The surface we are looking at is largely hydrophobic: a set of helices lined with aromatic and aliphatic side chains, joined by a few residues from strands and loops. It belongs to our target, a STAS/SEC14 domain-containing protein from Pseudomonadota, and a three-helix minibinder of 65 residues covers it.

Here is the target: MIQVISAPEHVAAFHLAGTVTADDYDKIIPEVEEKLQNHEDIGILADLTGLEDMTGGALARDFQYGLGKLGEMHRFKRAAVISDKQWIKAATEIADKVFPQVEARVFQKDEKDQAMRWVSDIH

And here is the starting binder: GPIRRLEENLEEQIEDEGLRERYRTAGEAIYKIYRKYNGIEDEDDEEADNAAWAAVMLVFMIYFL

Here is the predicted structure of the unmutated complex.
């Protein structure tokens, strides 16, 4: 399940909970595209604290969408991830070295307000 | 290695060889980290393999969204 979180107009924010399916990506894609259509640069917030699993269909949709956006990564100025999982922190540290155009940061479960303030602070 | 699936998709979608290599390397590292932290050793386990690929895609989603 994916829910759109209330955020500033230049931030696309989501809460992922339980099992994320291909149908859930129908909620992400329009939100991100609307933000990109109205703003040159945006922030992304992903709250993963409720996430338990992703289906193979969700994997395919995410991969196809992500590959289509590789040429526009400079427009994603900041990315905030909310998670207490150790592998996510380790993986983000690796990915941050590969995608230098996006500043990414992992926030703990009790730091949600801090995550939103940080990801929103893009000029 | 176990990242051949990612490399095949990158070659179809990305023309820049340097950029493909950066994404392939990151995907492979994330795949291995996920498996290590979750104690997954059986490379023939399709469900575990799909979960590790979902982890790669989840991390890339952070940077692609």
């Amino acid at each position: 399940m994916i829910q759109v979180i209330s955020a500033p107009e230049h931030v696309a924010a989501f809460h992922l909970a339980g099992t994320v399916t291909a149908d859930d990506y129908d909620k992400i894609i329009p939100e991100v595209e609307e933000k990109l259509q109205n703003h040159e640069d945006i922030g992304i917030l992903a709250d993963l604290t409720g996430l338990e699993d992703m289906t193979g269909g969700a994997l395919a949709r995410d991969f196809q969408y992500g590959l289509g956006k590789l040429g526009e990564m400079h427009r994603f100025k900041r990315a905030a991830v909310i998670s207490d999982k150790q592998w996510i922190k380790a993986a983000t540290e690796i990915a941050d070295k590969v995608f230098p155009q996006v500043e990414a940061r992992v926030f703990q479960k009790d730091e949600k307000d801090q995550a939103m303030r940080w990801v929103s602070d893009i000029h | 290695g176990p990242i051949r699936r990612l490399e095949e998709n990158l070659e179809e979608q990305i023309e820049d060889e340097g950029l493909r290599e950066r994404y392939r390397t990151a995907g492979e590292a994330i795949y291995k980290i996920y498996r290590k932290y979750n104690g997954i050793e059986d490379e023939d386990d399709e469900e575990a393999d799909n979960a590790a690929w979902a982890a790669v895609m989840l991390v890339f989603m952070i940077y692609f969204l």

Every structure and change in binding you will hear about is computed, with nothing measured at the bench. Each mutation goes into the best binder so far, which I call the working design.

## Design 1: Y63L

We begin on binder helix 3 with Y63L. The tyrosine hydrogen-bonds to the backbone of target T92 and D96, and lies against those residues as well as A95, F99, V102 and A104. Under Y63L, the predicted affinity moves downward. The model cannot place this variant reliably, but leucine has neither ring nor hydroxyl, so it probably sacrifices both packing and hydrogen bonding.

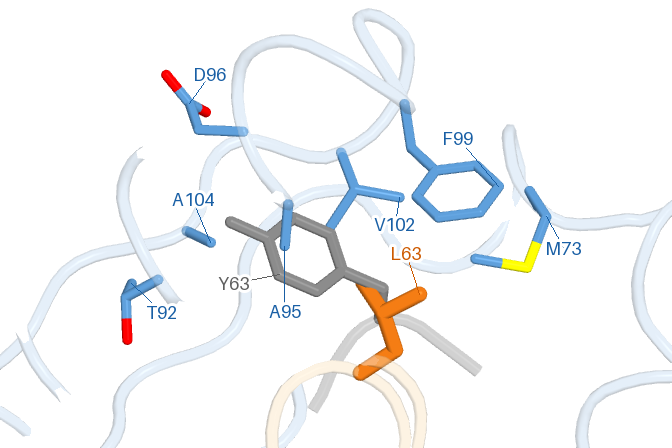
Y63L among target residues including T92, D96 and F99, with the old side chain gray, the new one orange and the target blue. The close-ups each come from a single predicted structure, whose polar contacts are dashed; some don't hold up in repeat predictions, and the text doesn't count them.

## Design 2: N38Y

On helix 2, N38Y replaces an asparagine that only grazes target W87. The binder with N38Y is a weaker predicted hit than the working design. Its position on the target is uncertain; perhaps this edge has no room for a large ring.

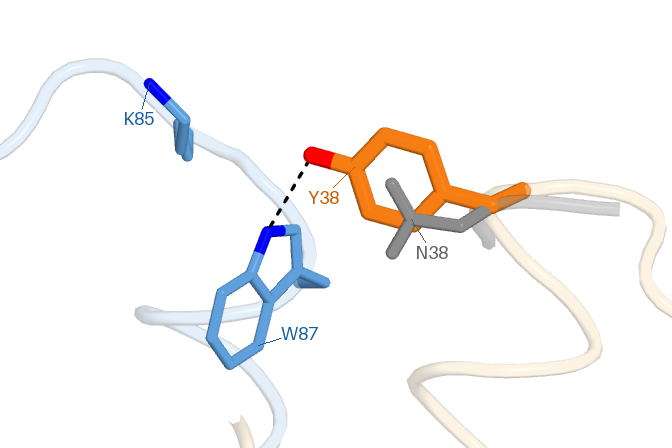
N38Y beside target K85 and W87.

## Design 3: W53F

W53F shrinks a tryptophan on helix 3 that rests on target L59. If we build it in, the target is expected to find the binder a looser partner. There is no dependable structure to inspect, though a smaller ring may cover that leucine less well.

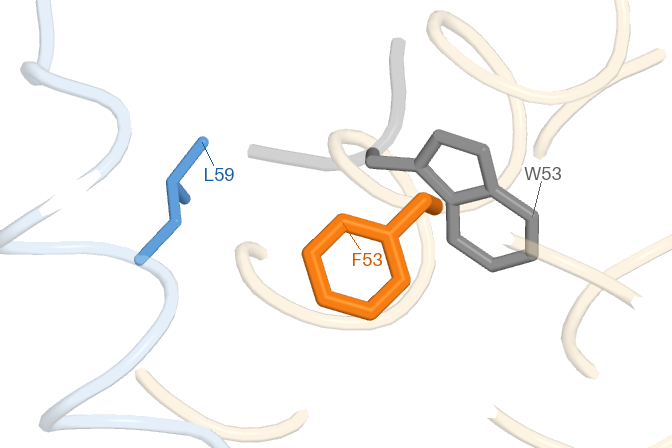
W53F next to target L59.

## Design 4: Y63F

Y63F keeps the ring that sits by target A95 and F99 and removes its hydroxyl. In this model, the mutation appears to leave the binder worse at binding. No clear arrangement emerges, but since only the hydroxyl differs, the tyrosine's hydrogen bonds to the target backbone probably matter.

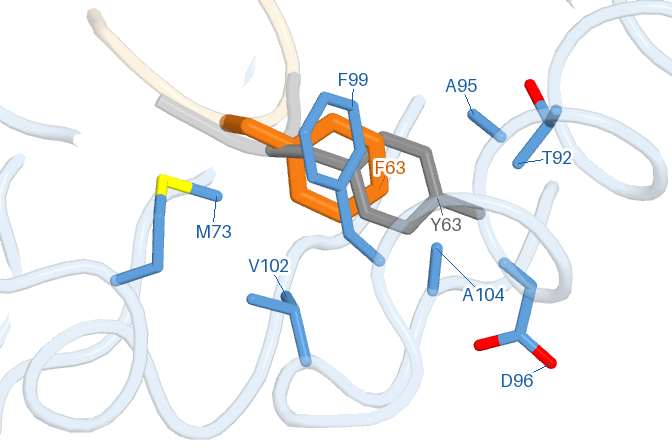
Y63F with target T92, A95, D96 and F99.

## Design 5: M57F

Now take M57F, where the methionine on helix 3 lies across target L59 and F63. Relative to the working design, it makes the predicted interaction weaker. The complex is unresolved in the model, so I can only suggest that a flexible chain fits here more easily than a rigid ring.

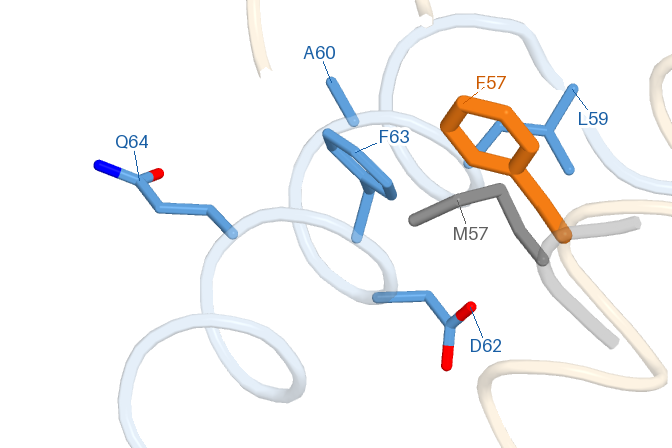
M57F near target L59, D62 and F63.

## Design 6: W53L

W53L puts an aliphatic side chain in place of the tryptophan covering target L59. The computed binding call is a loss, again without a trustworthy structure. Phenylalanine and leucine both fall short, which suggests that the breadth of tryptophan counts.

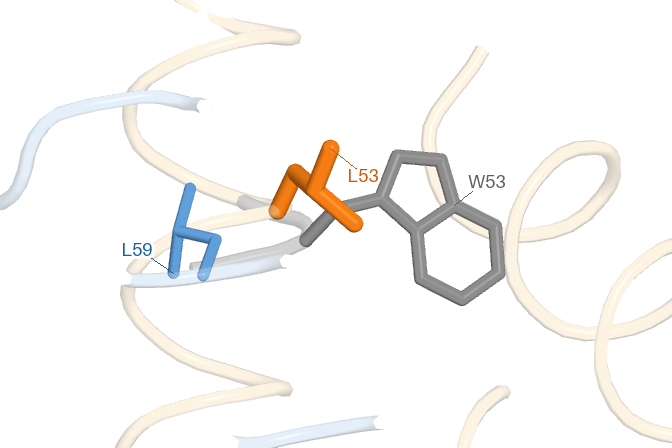
W53L alongside target L59.

## Design 7: I33L

I33L moves the branch point of a helix 2 side chain nestled against target W87, A90 and I94. With this mutation, the modelled affinity drops. The binder's placement is unclear, but the two residues are isomers, so shape is the likely issue. Our working design is still the starting sequence.

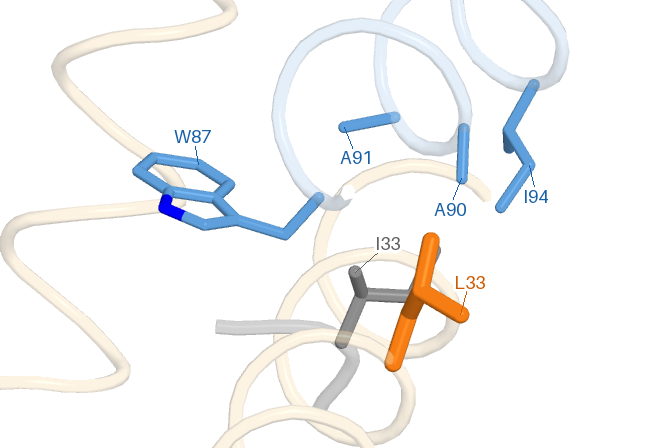
I33L amid target W87, A90, A91 and I94.

## Design 8: Y23M

Also on helix 2, Y23M replaces a tyrosine that touches target L70, V98 and F99. This binder is a far stronger predicted hit, and it becomes the working design.

The methionine keeps only the contact with target F99. Elsewhere, binder Q13 gains a hydrogen bond to the backbone of target Q64 and binder M61 reaches target F63, while binder A26 leaves target V98. My reading is that a slimmer, flexible side chain lets the whole binder settle better on this hydrophobic surface.

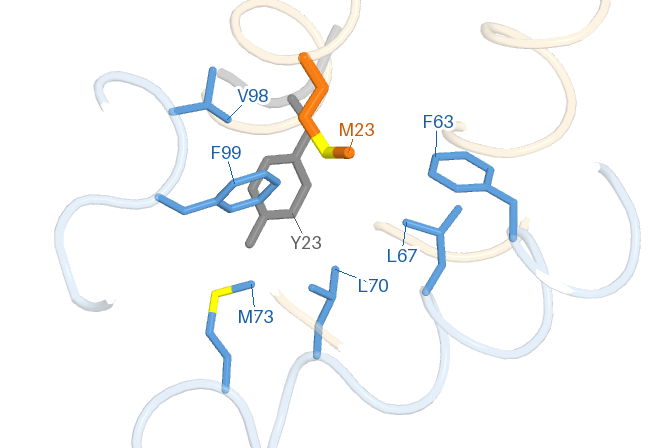
Y23M with target F63, L70, V98 and F99.

## Design 9: M61I

M61I alters a helix 3 methionine that now meets target Y25, L59, D62 and F63. With it in place, the target is predicted to find the binder a much looser partner. The model settles on no convincing complex. Isoleucine branches right beside the backbone, so it may crowd its neighbours while lacking methionine's reach.

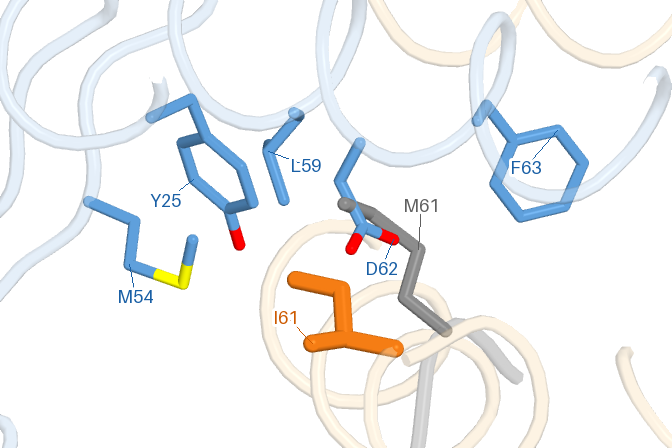
M61I among target Y25, L59, D62 and F63.

## Design 10: A29E

A29E introduces a charge on helix 2, where alanine touches target I94. In the model, the binder appears no better or worse at binding, so we keep alanine. Glutamate still touches that isoleucine, and binder N9 picks up target Q64. Presumably the glutamate's carbon stem supplies the contact while its charge stays in water.

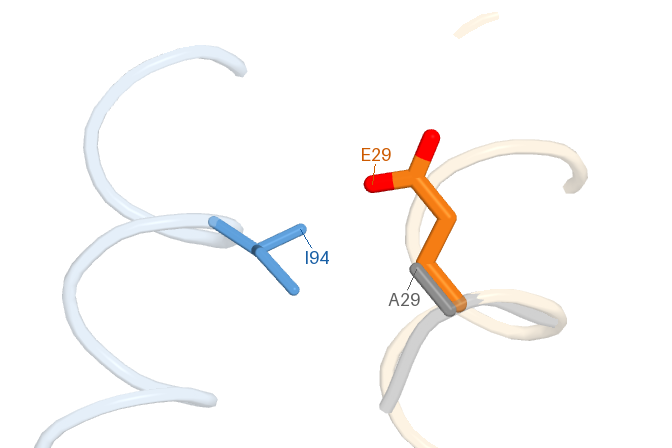
A29E beside target I94.

## Design 11: F60M

F60M removes a helix 3 ring in contact with target F63, A95 and F99. Compared with the working design, the computed interaction becomes far weaker. We have no reliable geometry for it, but methionine plausibly cannot replace a broad, flat face among the target's aromatic rings.

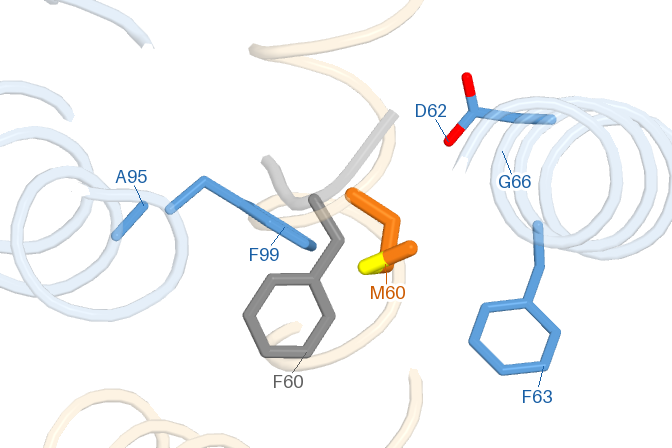
F60M near target F63, A95 and F99.

## Design 12: Y63K

Y63K puts a positive charge where tyrosine hydrogen-bonds to the backbone of target T92 and D96, and now to the D96 side chain too. The predicted binding call is a large loss.

Lysine forms a salt bridge with target D96 and hydrogen-bonds to the backbone of F99 and V102. Meanwhile binder Q13 loses its hydrogen bond, and binder F64 parts from target F63. Attractive as the new polar contacts look, they apparently cannot repay the loss of the ring and the cost of partly burying a charge.

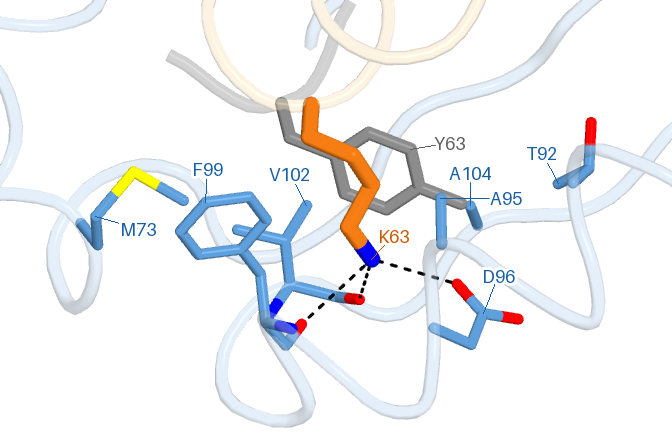
Y63K with target T92, D96, F99 and V102.

## Design 13: E7F

Over on helix 1, E7F replaces a glutamate that has no lasting contact with the target. Under E7F, the predicted affinity rises, and the mutation joins Y23M in the working design.

The new ring meets target F63, as does binder L10. Binder L6 shifts from target F63 to A60, and binder L19 reaches target L70, although binder Q13 gives up its hydrogen bond and M61 its contact with target F63. The gain probably comes from extending the hydrophobic face of helix 1.

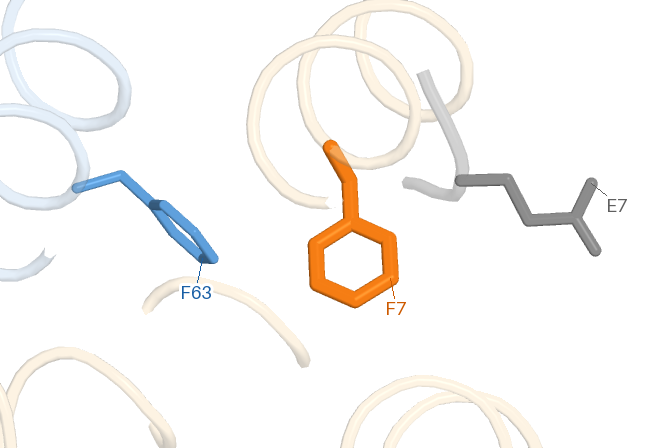
E7F by target F63, with the previous binder superimposed on the new pose.

## Design 14: F64V

F64V trims a helix 3 ring that lies against target F63, G66, L70 and F99. The result is a predicted hit comparable to the working design, which stays as it is. Valine touches target G66 and M73, and binder M61 loses target L16. A smaller hydrophobic group seems to suffice here.

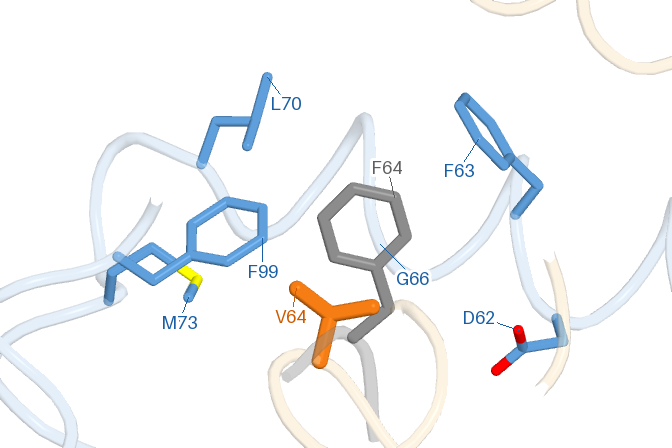
F64V among target G66, L70, M73 and F99.

## Design 15: M61F

M61F places a ring where methionine currently contacts target L16, M54 and D62. The target is expected to find this binder an essentially unchanged partner, so methionine stays. Phenylalanine holds those contacts and adds target Y25, while binder F64 gains target D62. Set beside isoleucine, this suggests that the site accepts long hydrophobic side chains that do not branch next to the backbone.

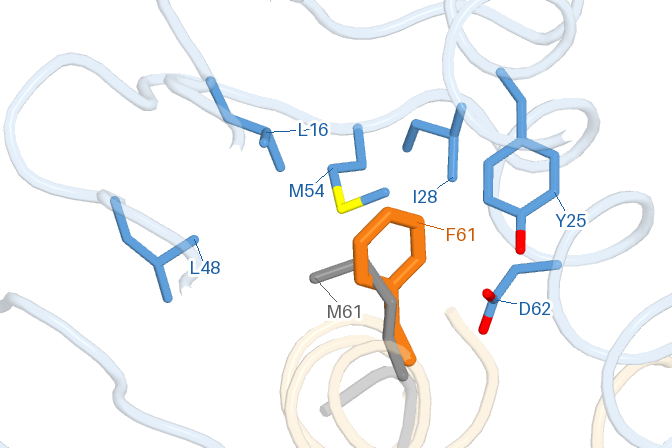
M61F with target L16, Y25, M54 and D62.

## Design 16: Y63K

Here Y63K goes into the binder carrying E7F+Y23M, whose tyrosine still hydrogen-bonds to target T92 and D96. In this model, it appears to leave the binder worse at binding. Lysine again pairs with target D96 and bonds to the backbone of F99 and V102. Binder F64 gains target M73, but binder I14, F60 and L65 lose target L70, A95 and Y25, respectively. Once more, a salt bridge seems a poor trade for the tyrosine's fit.

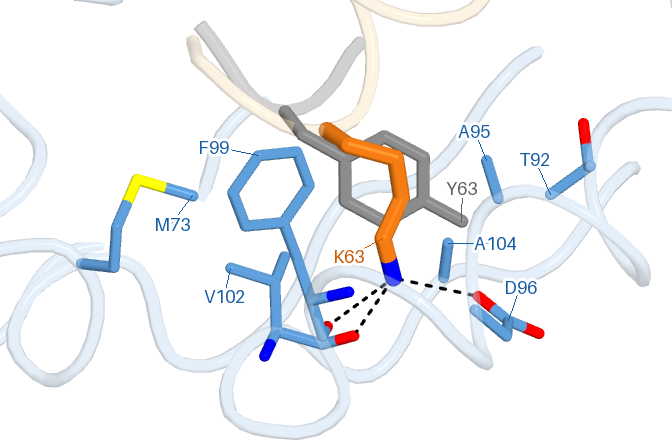
Y63K near target A95, D96, F99 and V102.

## Design 17: L65E

L65E changes the binder's C-terminal leucine, which leans on target Y25, I28 and I44. Relative to the working design, the predicted interaction is neither stronger nor weaker, and we keep leucine. Glutamate gives up that packing and sits near the like charge of target D62, while binder M61 loses target L16. These contacts do not explain the tie, though a chain end may adjust easily.

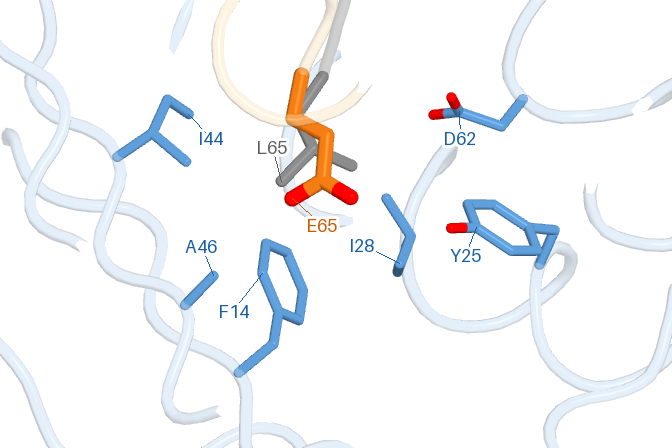
L65E with target Y25, I28, I44 and D62.

## Design 18: E11L

E11L replaces a helix 1 glutamate that just brushes target F63. The computed binding call is a gain, and we carry the mutation forward. Leucine makes equally little contact, and binder F60 loses target A95, so the contacts offer no explanation. Leucine may favor the helix, or help by removing a charge beside a hydrophobic patch.

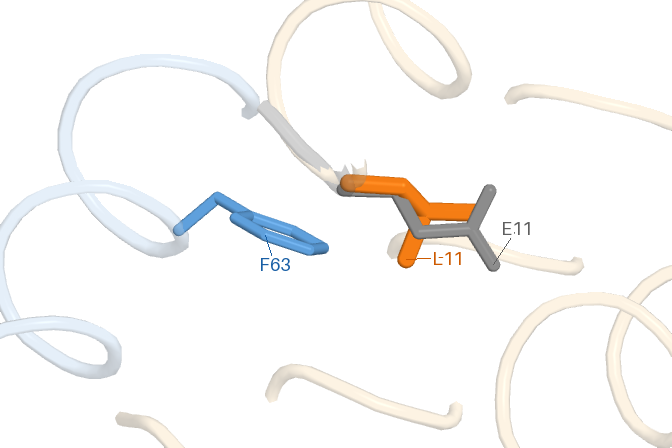
E11L next to target F63.

## Design 19: A55V

A55V enlarges a helix 3 alanine that sits against target W87. Under A55V, the modelled affinity falls. Valine still touches the tryptophan, but binder I33 loses it, and binder Y37 loses target A90. The extra bulk likely nudges helix 2 away from the target.

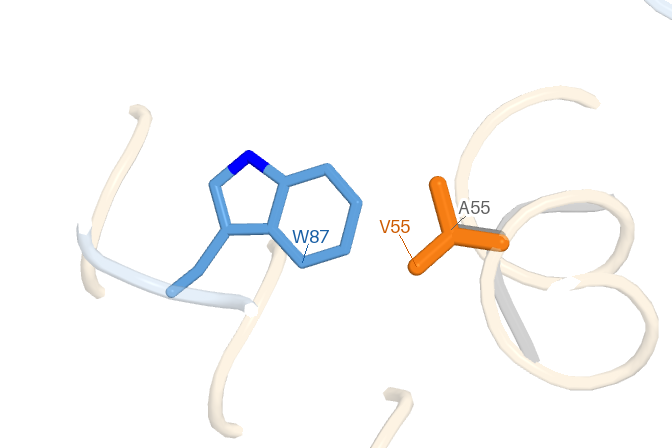
A55V beside target W87.

## What this target asks of a binder

The best design overall carries E7F+E11L+Y23M. It is predicted to bind far better than the start, with a confidently modelled interface.

Its sequence is: GPIRRLFENLLEQIEDEGLRERMRTAGEAIYKIYRKYNGIEDEDDEEADNAAWAAVMLVFMIYFL

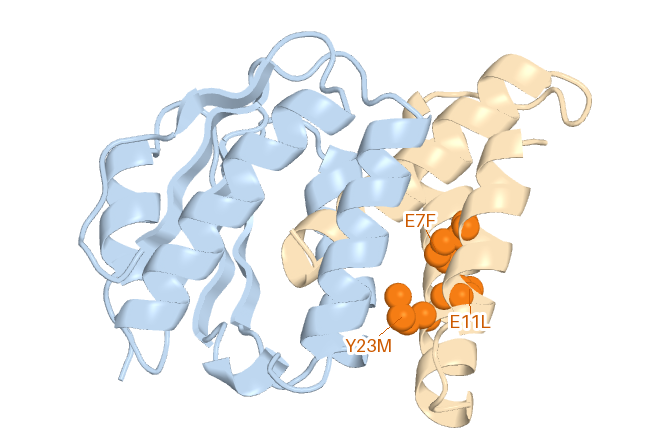
The whole final complex, with the target pale blue, the binder pale orange and the side chains that differ from the start as orange spheres.

So what do the predictions favor? Binder helix 3 carries much of the interface. It does best with tyrosine at 63, combining ring packing with hydrogen bonds to target T92 and D96; leucine, phenylalanine and lysine all fall short. The predictions also favor tryptophan at 53, a small alanine at 55, flexible methionine at 57, phenylalanine at 60, and methionine or phenylalanine at 61.

On binder helix 2, they favor methionine at 23 against target F99, and isoleucine at 33 against target W87. On helix 1, they favor phenylalanine at 7 against target F63, with leucine nearby at 11. Binder positions 29, 64 and 65 tolerate the substitutions we have seen, without benefit.

As for what to avoid, the predictions argue against branching next to the backbone at binder positions 55 and 61, against rings at 38 and 57, and against trading the tyrosine at 63 for a salt bridge. They favor a broad hydrophobic face, with each side chain shaped to its own patch of the target.